Biochemist: The target is an MGMT family protein from Solirubrobacterales: MAGSANDARIRAQVLDIVRRLQVGRLTTHQAIGDELDVPARYVAYILSREDDPAVPVHRVVREDGSVGGGRRAAALRGALQVEGVPLDDRGRVTDLATRFERPVLDAESRADPATPPERSPLPER

The starting antibody Fv, numbered sequentially along each chain, is: VH: QVQLVQSGAEMKKPGSSVKVSCKASGGIFFLYNFDWVRQAPGQGLEWMGGIRALRGTTKYAEKFQGRLTITADRATNTAYMELSSLRFEDTAIYYCARGGDSYDRDGSLDYWGQGTLVTVSS VL: DIVMTQSPLSLPVTPGEPASISCRSNQSLLTPFGDNFLNWYLQRPGQSPQVLIYFADERAPGVPDRFSGSGSGTDFTLKISRVEAEDVGVYYCMQSLKRILTFGPGTKVDIK

Here is the predicted structure of the unmutated complex.
Amino acid sequence: MAGSANDARIRAQVLDIVRRLQVGRLTTHQAIGDELDVPARYVAYILSREDDPAVPVHRVVREDGSVGGGRRAAALRGALQVEGVPLDDRGRVTDLATRFERPVLDAESRADPATPPERSPLPER
Amino acid sequence: QVQLVQSGAEMKKPGSSVKVSCKASGGIFFLYNFDWVRQAPGQGLEWMGGIRALRGTTKYAEKFQGRLTITADRATNTAYMELSSLRFEDTAIYYCARGGDSYDRDGSLDYWGQGTLVTVSS
Amino acid sequence: DIVMTQSPLSLPVTPGEPASISCRSNQSLLTPFGDNFLNWYLQRPGQSPQVLIYFADERAPGVPDRFSGSGSGTDFTLKISRVEAEDVGVYYCMQSLKRILTFGPGTKVDIK
Repeated sequence: MAGSANDARIRAQVLDIVRRLQVGRLTTHQAIGDELDVPARYVAYILSREDDPAVPVHRVVREDGSVGGGRRAAALRGALQVEGVPLDDRGRVTDLATRFERPVLDAESRADPATPPERSPLPER
Repeated sequence: QVQLVQSGAEMKKPGSSVKVSCKASGGIFFLYNFDWVRQAPGQGLEWMGGIRALRGTTKYAEKFQGRLTITADRATNTAYMELSSLRFEDTAIYYCARGGDSYDRDGSLDYWGQGTLVTVSS
Repeated sequence: DIVMTQSPLSLPVTPGEPASISCRSNQSLLTPFGDNFLNWYLQRPGQSPQVLIYFADERAPGVPDRFSGSGSGTDFTLKISRVEAEDVGVYYCMQSLKRILTFGPGTKVDIK
């Protein structure tokens, strides 16, 4: 349900992750969604409705390096270009792998995280 | 172009294990999630489990918990599944699948490997 | 786990006729921002599955417009306005709301 306490918490966590992205650093909606265990589409929804210009929503791109469509797309690409992020002739970030930052909630920084061993979740019965 | 190429068919005995590989090309491997889906002869599709390649976190269907292990190797852009304690009813085609490139396809299985036939017989 | 059911399980068709496949989940697949996490796949004989529909009603690239999806919450429908011979195969719905993915049992579409 929109506006619940859980939704407000998820929104705050998404915005906290995005605010920590520095100039020239990028992440993806999917990476944020995976970190918070929510659909990437919900992350995109949250960011599409963010009006605060201090939140660098342009630093969140799709896995193919493209920005979202619609009226904001040209502005988002322009903001990336101002920050020196190279785009191809289709408007896709060309060096996403080198700029990628894994999202973390507690400000733990890993510039290029290795795939650490993950413990399998215990079965719920 | 996105391509998932799986290892070849396997003939196995009951009680043994099988490891199937899925080599991905097209896109940045660690940004994607990879899933394994099997199909027994004449049966429907059955999701087995998946891995989020970035952190290596896995999720398994309850019936496979304990005997299925899914891994991803970023160095070779390859996802793996290993199914242990094989039974006759594990005879199936095993598919790997990858999600789409964007949030407007979030959660779907957009790209599929060619399938790997695993036959369990004495 | 979210349980998916389909009806009918077998659907003989005559080319040129419409076809309709029902999918039902035991939990709502609708999110608060209006998306239904329900996808449709076609598996043609001898082939890997391919995605037809995202989010209940959005056709995948290259899918002909004779395919349409509709529905919301727990009840979904895939329609083929005029069945062609190439549409033979097994159609699956799948929910992706949860990380544990679940498929419906499939609907086998055959020419009469």

Structural biologist: No binder here has been made or tested; all structures and binding effects are predictions.

Biochemist: Light Phe33 in CDR-L1 lies against target Arg41, Tyr42 and Tyr45. After p.Phe33Leu, how well does the antibody bind?

Structural biologist: Probably about as well as before, so the parent stays. Leucine keeps both tyrosines and trades Arg41 for target Met1, suggesting that a ring is dispensable here.

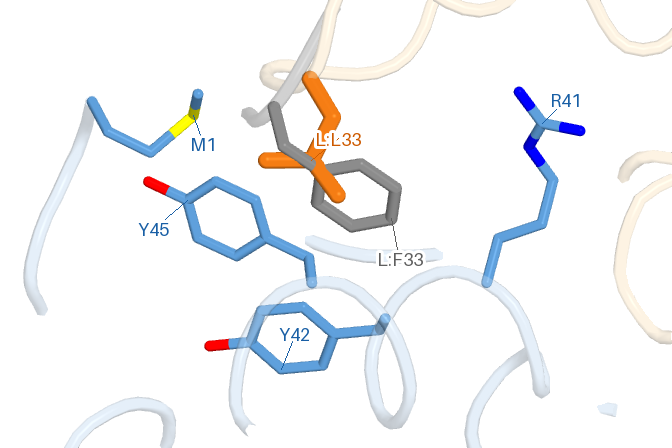
Light p.Phe33Leu with target Met1, Arg41, Tyr42 and Tyr45 (old side chain gray, new orange, target blue). Throughout, dashed lines are the polar contacts of just the one model drawn; the text follows the consensus of the predictions, so the two can differ.

Biochemist: Heavy Leu31 in CDR-H1 nestles among target Thr28, Glu63, Leu96 and Phe100. True or false: p.Leu31Phe weakens binding.

Structural biologist: True, it is predicted to be far weaker, and is dropped. Phenylalanine loses Thr28, and heavy Ile28 loses target Leu96. The rigid ring probably fits this hydrophobic niche poorly.

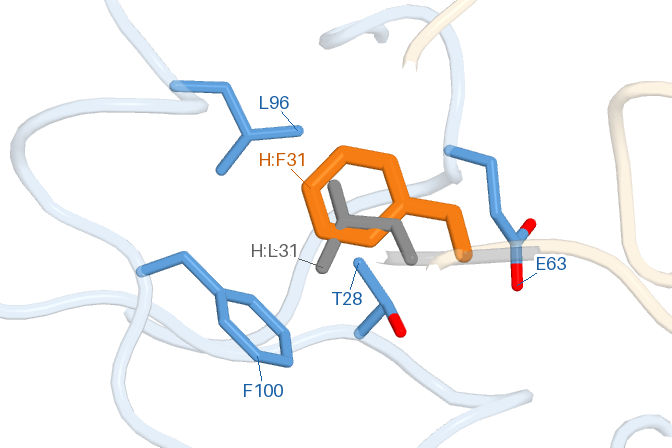
Heavy p.Leu31Phe with target Thr28, Glu63, Leu96 and Phe100.

Biochemist: Heavy Asp106 in CDR-H3 touches target Pro39 and Ala40 and hydrogen-bonds to the Ala40 and Arg41 backbone. How does p.Asp106Asn compare with the parent?

Structural biologist: It probably matches the parent, which stays. The antibody repositions, and the neutral amide keeps the packing without the hydrogen bonds. The contacts don't explain why that costs so little.

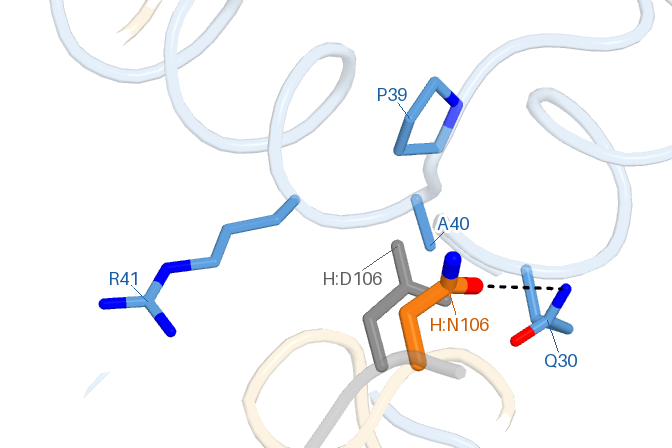
Heavy p.Asp106Asn with target Gln30, Pro39, Ala40 and Arg41.

Biochemist: Heavy Tyr32 in CDR-H1 rests on target Glu63, while heavy Ala53 in CDR-H2 has no lasting contact. Could p.Tyr32Ala + p.Ala53Arg cost some grip?

Structural biologist: Yes, the modelled grip loosens, and both are discarded. Neither new residue engages the target, and as the antibody moves, heavy Leu31 loses target Thr28 and Leu96. Either mutation could be responsible.

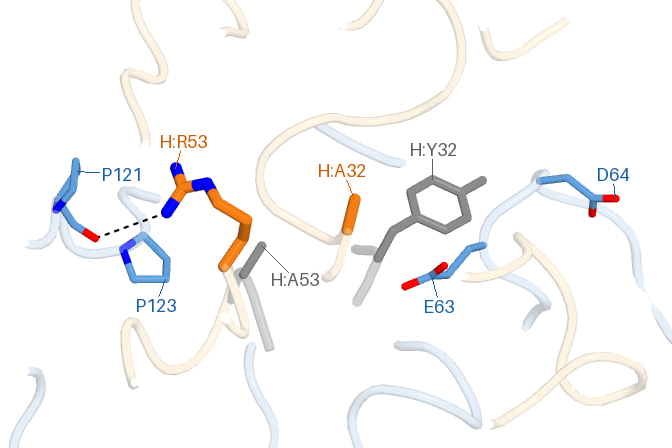
Heavy p.Tyr32Ala + p.Ala53Arg with target Glu63, Asp64, Pro121 and Pro123.

Biochemist: Back to light Phe33, against target Arg41, Tyr42 and Tyr45. What happens with p.Phe33Tyr?

Structural biologist: Binding probably stays level, so the parent stands. In an adjusted pose, tyrosine keeps Tyr42 and hydrogen-bonds to target Asp7, perhaps offsetting the packing it loses.

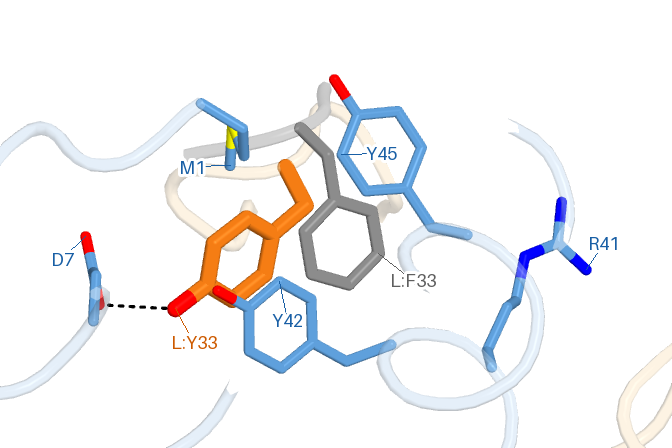
Light p.Phe33Tyr with target Met1, Asp7, Arg41, Tyr42 and Tyr45.

Biochemist: Heavy Tyr103 in CDR-H3 touches target His29, Ala40, Arg41, Ala44 and Arg62. With p.Tyr103Arg, is binding increased, decreased or unchanged?

Structural biologist: Essentially unchanged in the prediction, and the mutation is left behind. Arginine keeps only Ala44, but the antibody resettles and heavy Ser102 hydrogen-bonds to target Glu63, which may compensate.

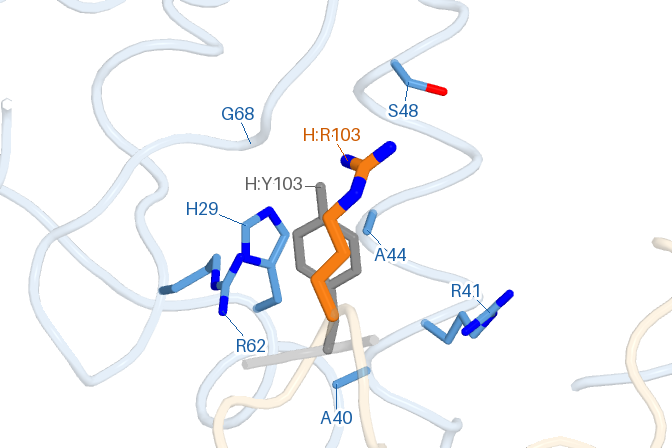
Heavy p.Tyr103Arg with target His29, Ala40, Arg41, Ala44, Ser48, Arg62 and Gly68.

Biochemist: Heavy Asn33 in CDR-H1 only grazes target Gln30 and Asp34. How well does the p.Asn33Gly candidate bind?

Structural biologist: Probably much like the parent, which remains. Glycine makes no lasting contact, and heavy Arg52 loses its salt bridge to target Asp37. Both interactions seem expendable.

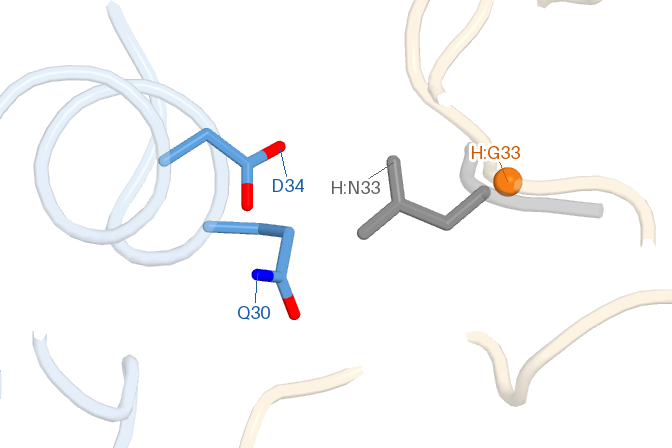
Heavy p.Asn33Gly with target Gln30 and Asp34.

Biochemist: Again, heavy Asp106 touches target Pro39 and Ala40 and bonds to the Ala40 and Arg41 backbone. True or false: p.Asp106Glu weakens binding.

Structural biologist: False, predicted binding strengthens, and this becomes the parent. Glutamate keeps those interactions and also leans on Arg41, while the heavy Leu31 backbone gains a hydrogen bond to target Gln30. The longer side chain may seat the carboxylate more comfortably at the start of this helix, where backbone amides welcome negative charge.

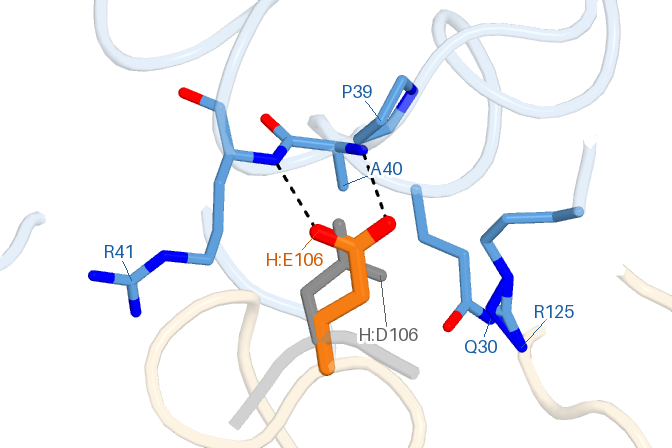
Heavy p.Asp106Glu with target Gln30, Pro39, Ala40, Arg41 and Arg125.

Biochemist: Light Phe33 now touches target Arg41, Tyr42 and Leu122; light Ile100 in CDR-L3 has no lasting contact. How does p.Phe33Tyr + p.Ile100Pro compare with the parent?

Structural biologist: It probably falls far short, and is dropped. Tyrosine touches target Pro39 and Tyr42, and proline finds no partner. Heavy Leu31, Asp101 and Tyr103 lose backbone hydrogen bonds to target Gln30, Glu63 and Arg41, respectively. Tyrosine was tolerated earlier, so proline may be distorting the loops, though it isn't isolated here.

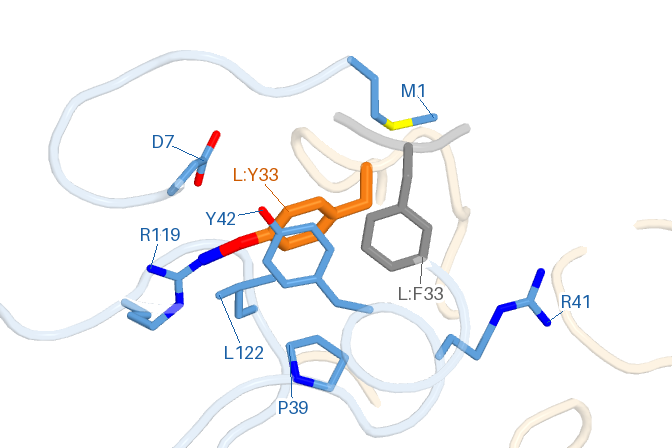
Light p.Phe33Tyr with target Met1, Asp7, Pro39, Arg41, Tyr42, Arg119 and Leu122.

Biochemist: Heavy Ser102 in CDR-H3 meets target Arg62, and light Leu97 in CDR-L3 meets target Pro123. Could heavy p.Ser102Leu + light p.Leu97Met cost some grip?

Structural biologist: Yes, the predicted grip loosens greatly, so neither is kept. Leucine still touches Arg62, and methionine just brushes the target's tail. Heavy Asp104 loses its Arg62 salt bridge, and heavy Asp101 and Tyr103 lose backbone hydrogen bonds. Crowding in CDR-H3 is plausible, but methionine may contribute.

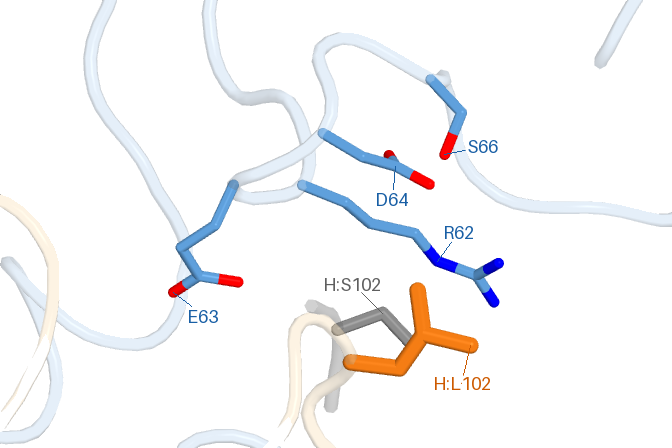
Heavy p.Ser102Leu with target Arg62, Glu63, Asp64 and Ser66.

Biochemist: Light Phe33 touches target Arg41, Tyr42 and Leu122, while light Asp57 in CDR-L2 has no steady partner. What happens with p.Phe33Tyr + p.Asp57Ser?

Structural biologist: Binding probably holds level, and the parent stays. Tyrosine exchanges Arg41 for a hydrogen bond to target Asp7, and serine makes no lasting contact. Heavy Glu106 gains a salt bridge to target Arg125, with no evident benefit.

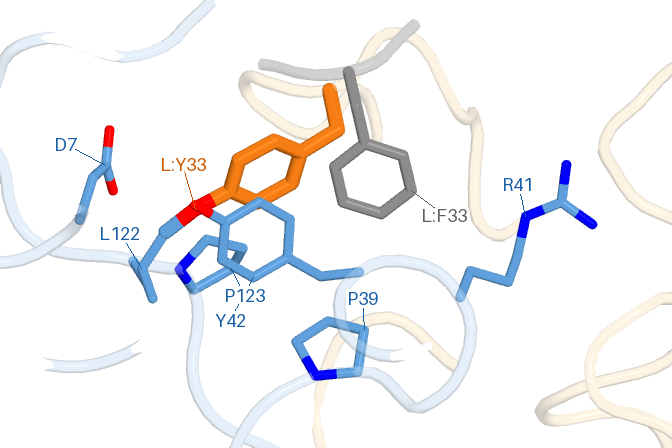
Light p.Phe33Tyr with target Asp7, Pro39, Arg41, Tyr42, Leu122 and Pro123.

Biochemist: Heavy Phe30 in CDR-H1 lies against target Phe100. How would you classify binding with p.Phe30Arg?

Structural biologist: About unchanged by prediction, so the parent remains. Arginine has no steady partner, but the antibody docks differently, so this says little about the ring's value in the original arrangement.

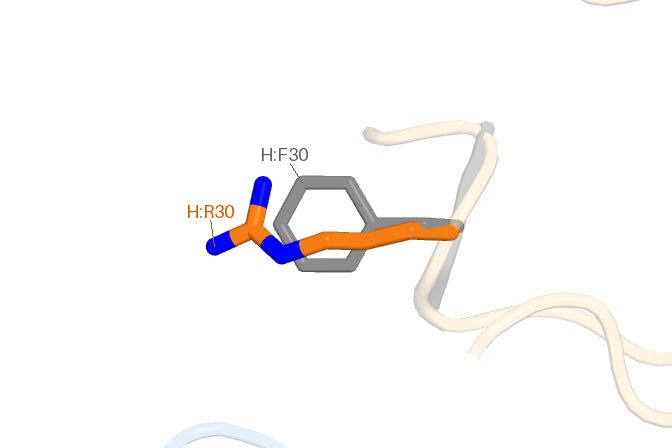
Heavy p.Phe30Arg, with the old binder laid onto the new pose and no target residue near enough to draw.

Biochemist: Heavy Leu54 in CDR-H2 rests on target Phe100 and Arg102; light Pro32 in CDR-L1 skims target Leu122. After heavy p.Leu54Asp + light p.Pro32Ile, how is binding?

Structural biologist: Probably far weaker, and both are dropped. Aspartate hardly reaches leucine's partners, isoleucine meets target Met1, and heavy Leu31 loses target Thr28 and Gln30 as the antibody moves. A charge likely suits the Phe100 patch poorly, though losing proline could also matter.

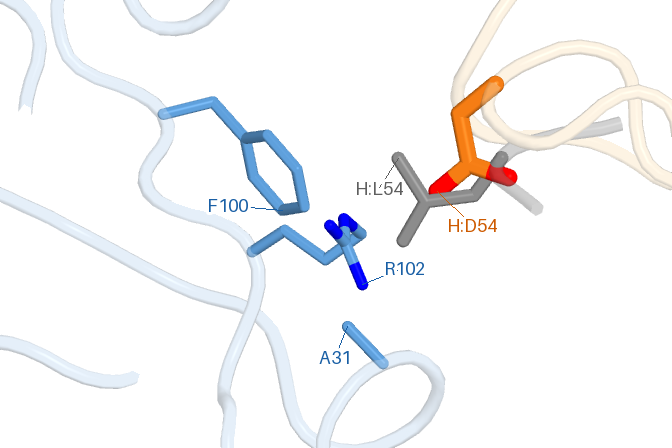
Heavy p.Leu54Asp with target Ala31, Phe100 and Arg102.

Biochemist: Heavy Ser102 touches target Arg62, and light Ser96 in CDR-L3 grazes target Arg125. True or false: heavy p.Ser102Phe + light p.Ser96Gly weakens binding.

Structural biologist: True in the model, so the parent stays. The antibody repositions, phenylalanine meets target Arg62 and Asp64, and glycine has no partner. Heavy Asp104 again loses its Arg62 salt bridge, hinting that bulk at heavy 102 is disruptive, although both candidates carry a second mutation.

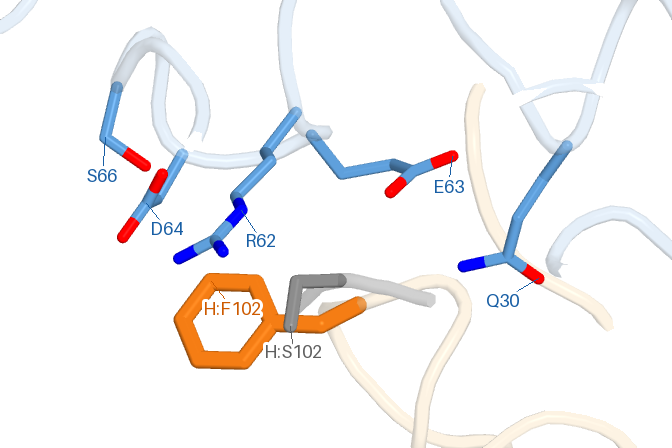
Heavy p.Ser102Phe with target Gln30, Arg62, Glu63, Asp64 and Ser66.

Biochemist: Heavy Arg52 in CDR-H2 forms salt bridges with target Asp34 and Asp37, bonds to the Asp34 backbone and sits near target Arg125. Light Phe33 touches target Arg41, Tyr42 and Leu122. How does heavy p.Arg52Lys + light p.Phe33Tyr compare with the parent?

Structural biologist: It probably outperforms the parent, and both are kept. Lysine retains the Asp34 salt bridge without the like charge of Arg125 close by. Tyrosine lies against target Pro39 and Tyr42, and light Glu58 pairs with Arg41, though some backbone hydrogen bonds go. Less repulsion may help, but neither mutation can take sole credit.

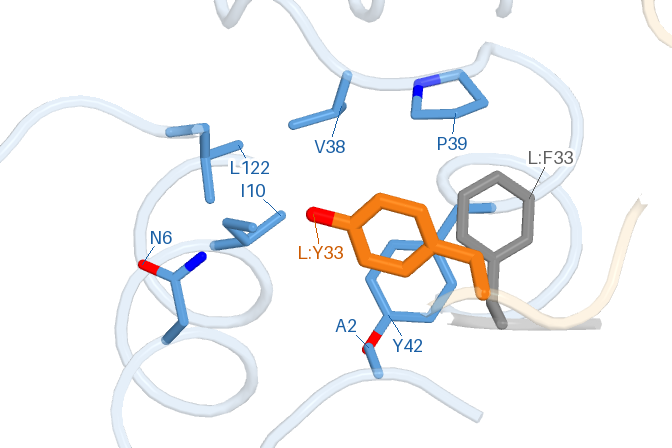
Light p.Phe33Tyr, with the old binder laid onto the new pose, beside target Ala2, Asn6, Ile10, Val38, Pro39, Tyr42 and Leu122.

Biochemist: Which design is best overall?

Structural biologist: The one with heavy p.Arg52Lys + heavy p.Asp106Glu + light p.Phe33Tyr, predicted to bind far better than the start, with a confidently modelled interface: VH: QVQLVQSGAEMKKPGSSVKVSCKASGGIFFLYNFDWVRQAPGQGLEWMGGIKALRGTTKYAEKFQGRLTITADRATNTAYMELSSLRFEDTAIYYCARGGDSYDREGSLDYWGQGTLVTVSS VL: DIVMTQSPLSLPVTPGEPASISCRSNQSLLTPYGDNFLNWYLQRPGQSPQVLIYFADERAPGVPDRFSGSGSGTDFTLKISRVEAEDVGVYYCMQSLKRILTFGPGTKVDIK

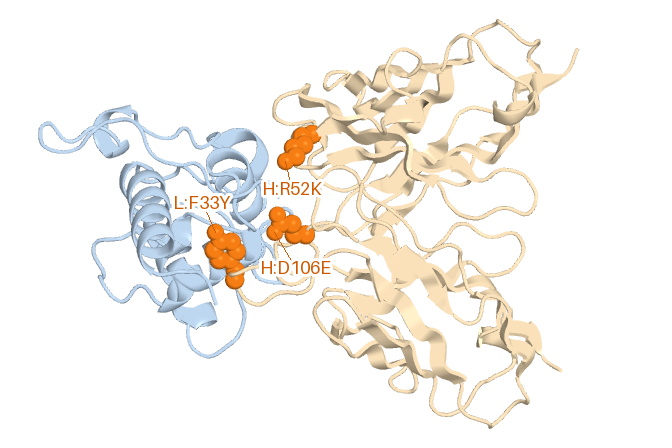
The final complex, with the target pale blue, the binder pale orange and the changed side chains as orange spheres.

Biochemist: What does this target want from a binder?

Structural biologist: The predictions favor hydrophobic side chains at heavy 28, 30, 31 and 54 over the target's Leu96, Ala97 and Phe100 patch, with leucine rather than phenylalanine at 31. They favor acids facing target Arg41 and Arg62, supplied by heavy Asp104 and light Asp35 and Glu58, plus glutamate at heavy 106 reaching the Ala40 backbone. Heavy Lys52 and Arg55 complement target Asp34 and Glu35, while heavy Asp101 bonds backbone to backbone with target Glu63. Heavy Tyr103 packs widely yet seems replaceable, and light 33 accepts leucine or an aromatic against target Tyr42.

On the weaker evidence of paired mutations, the predictions argue against bulk at heavy 102, an acid at heavy 54, proline at light 100, and alanine at heavy 32 combined with arginine at heavy 53.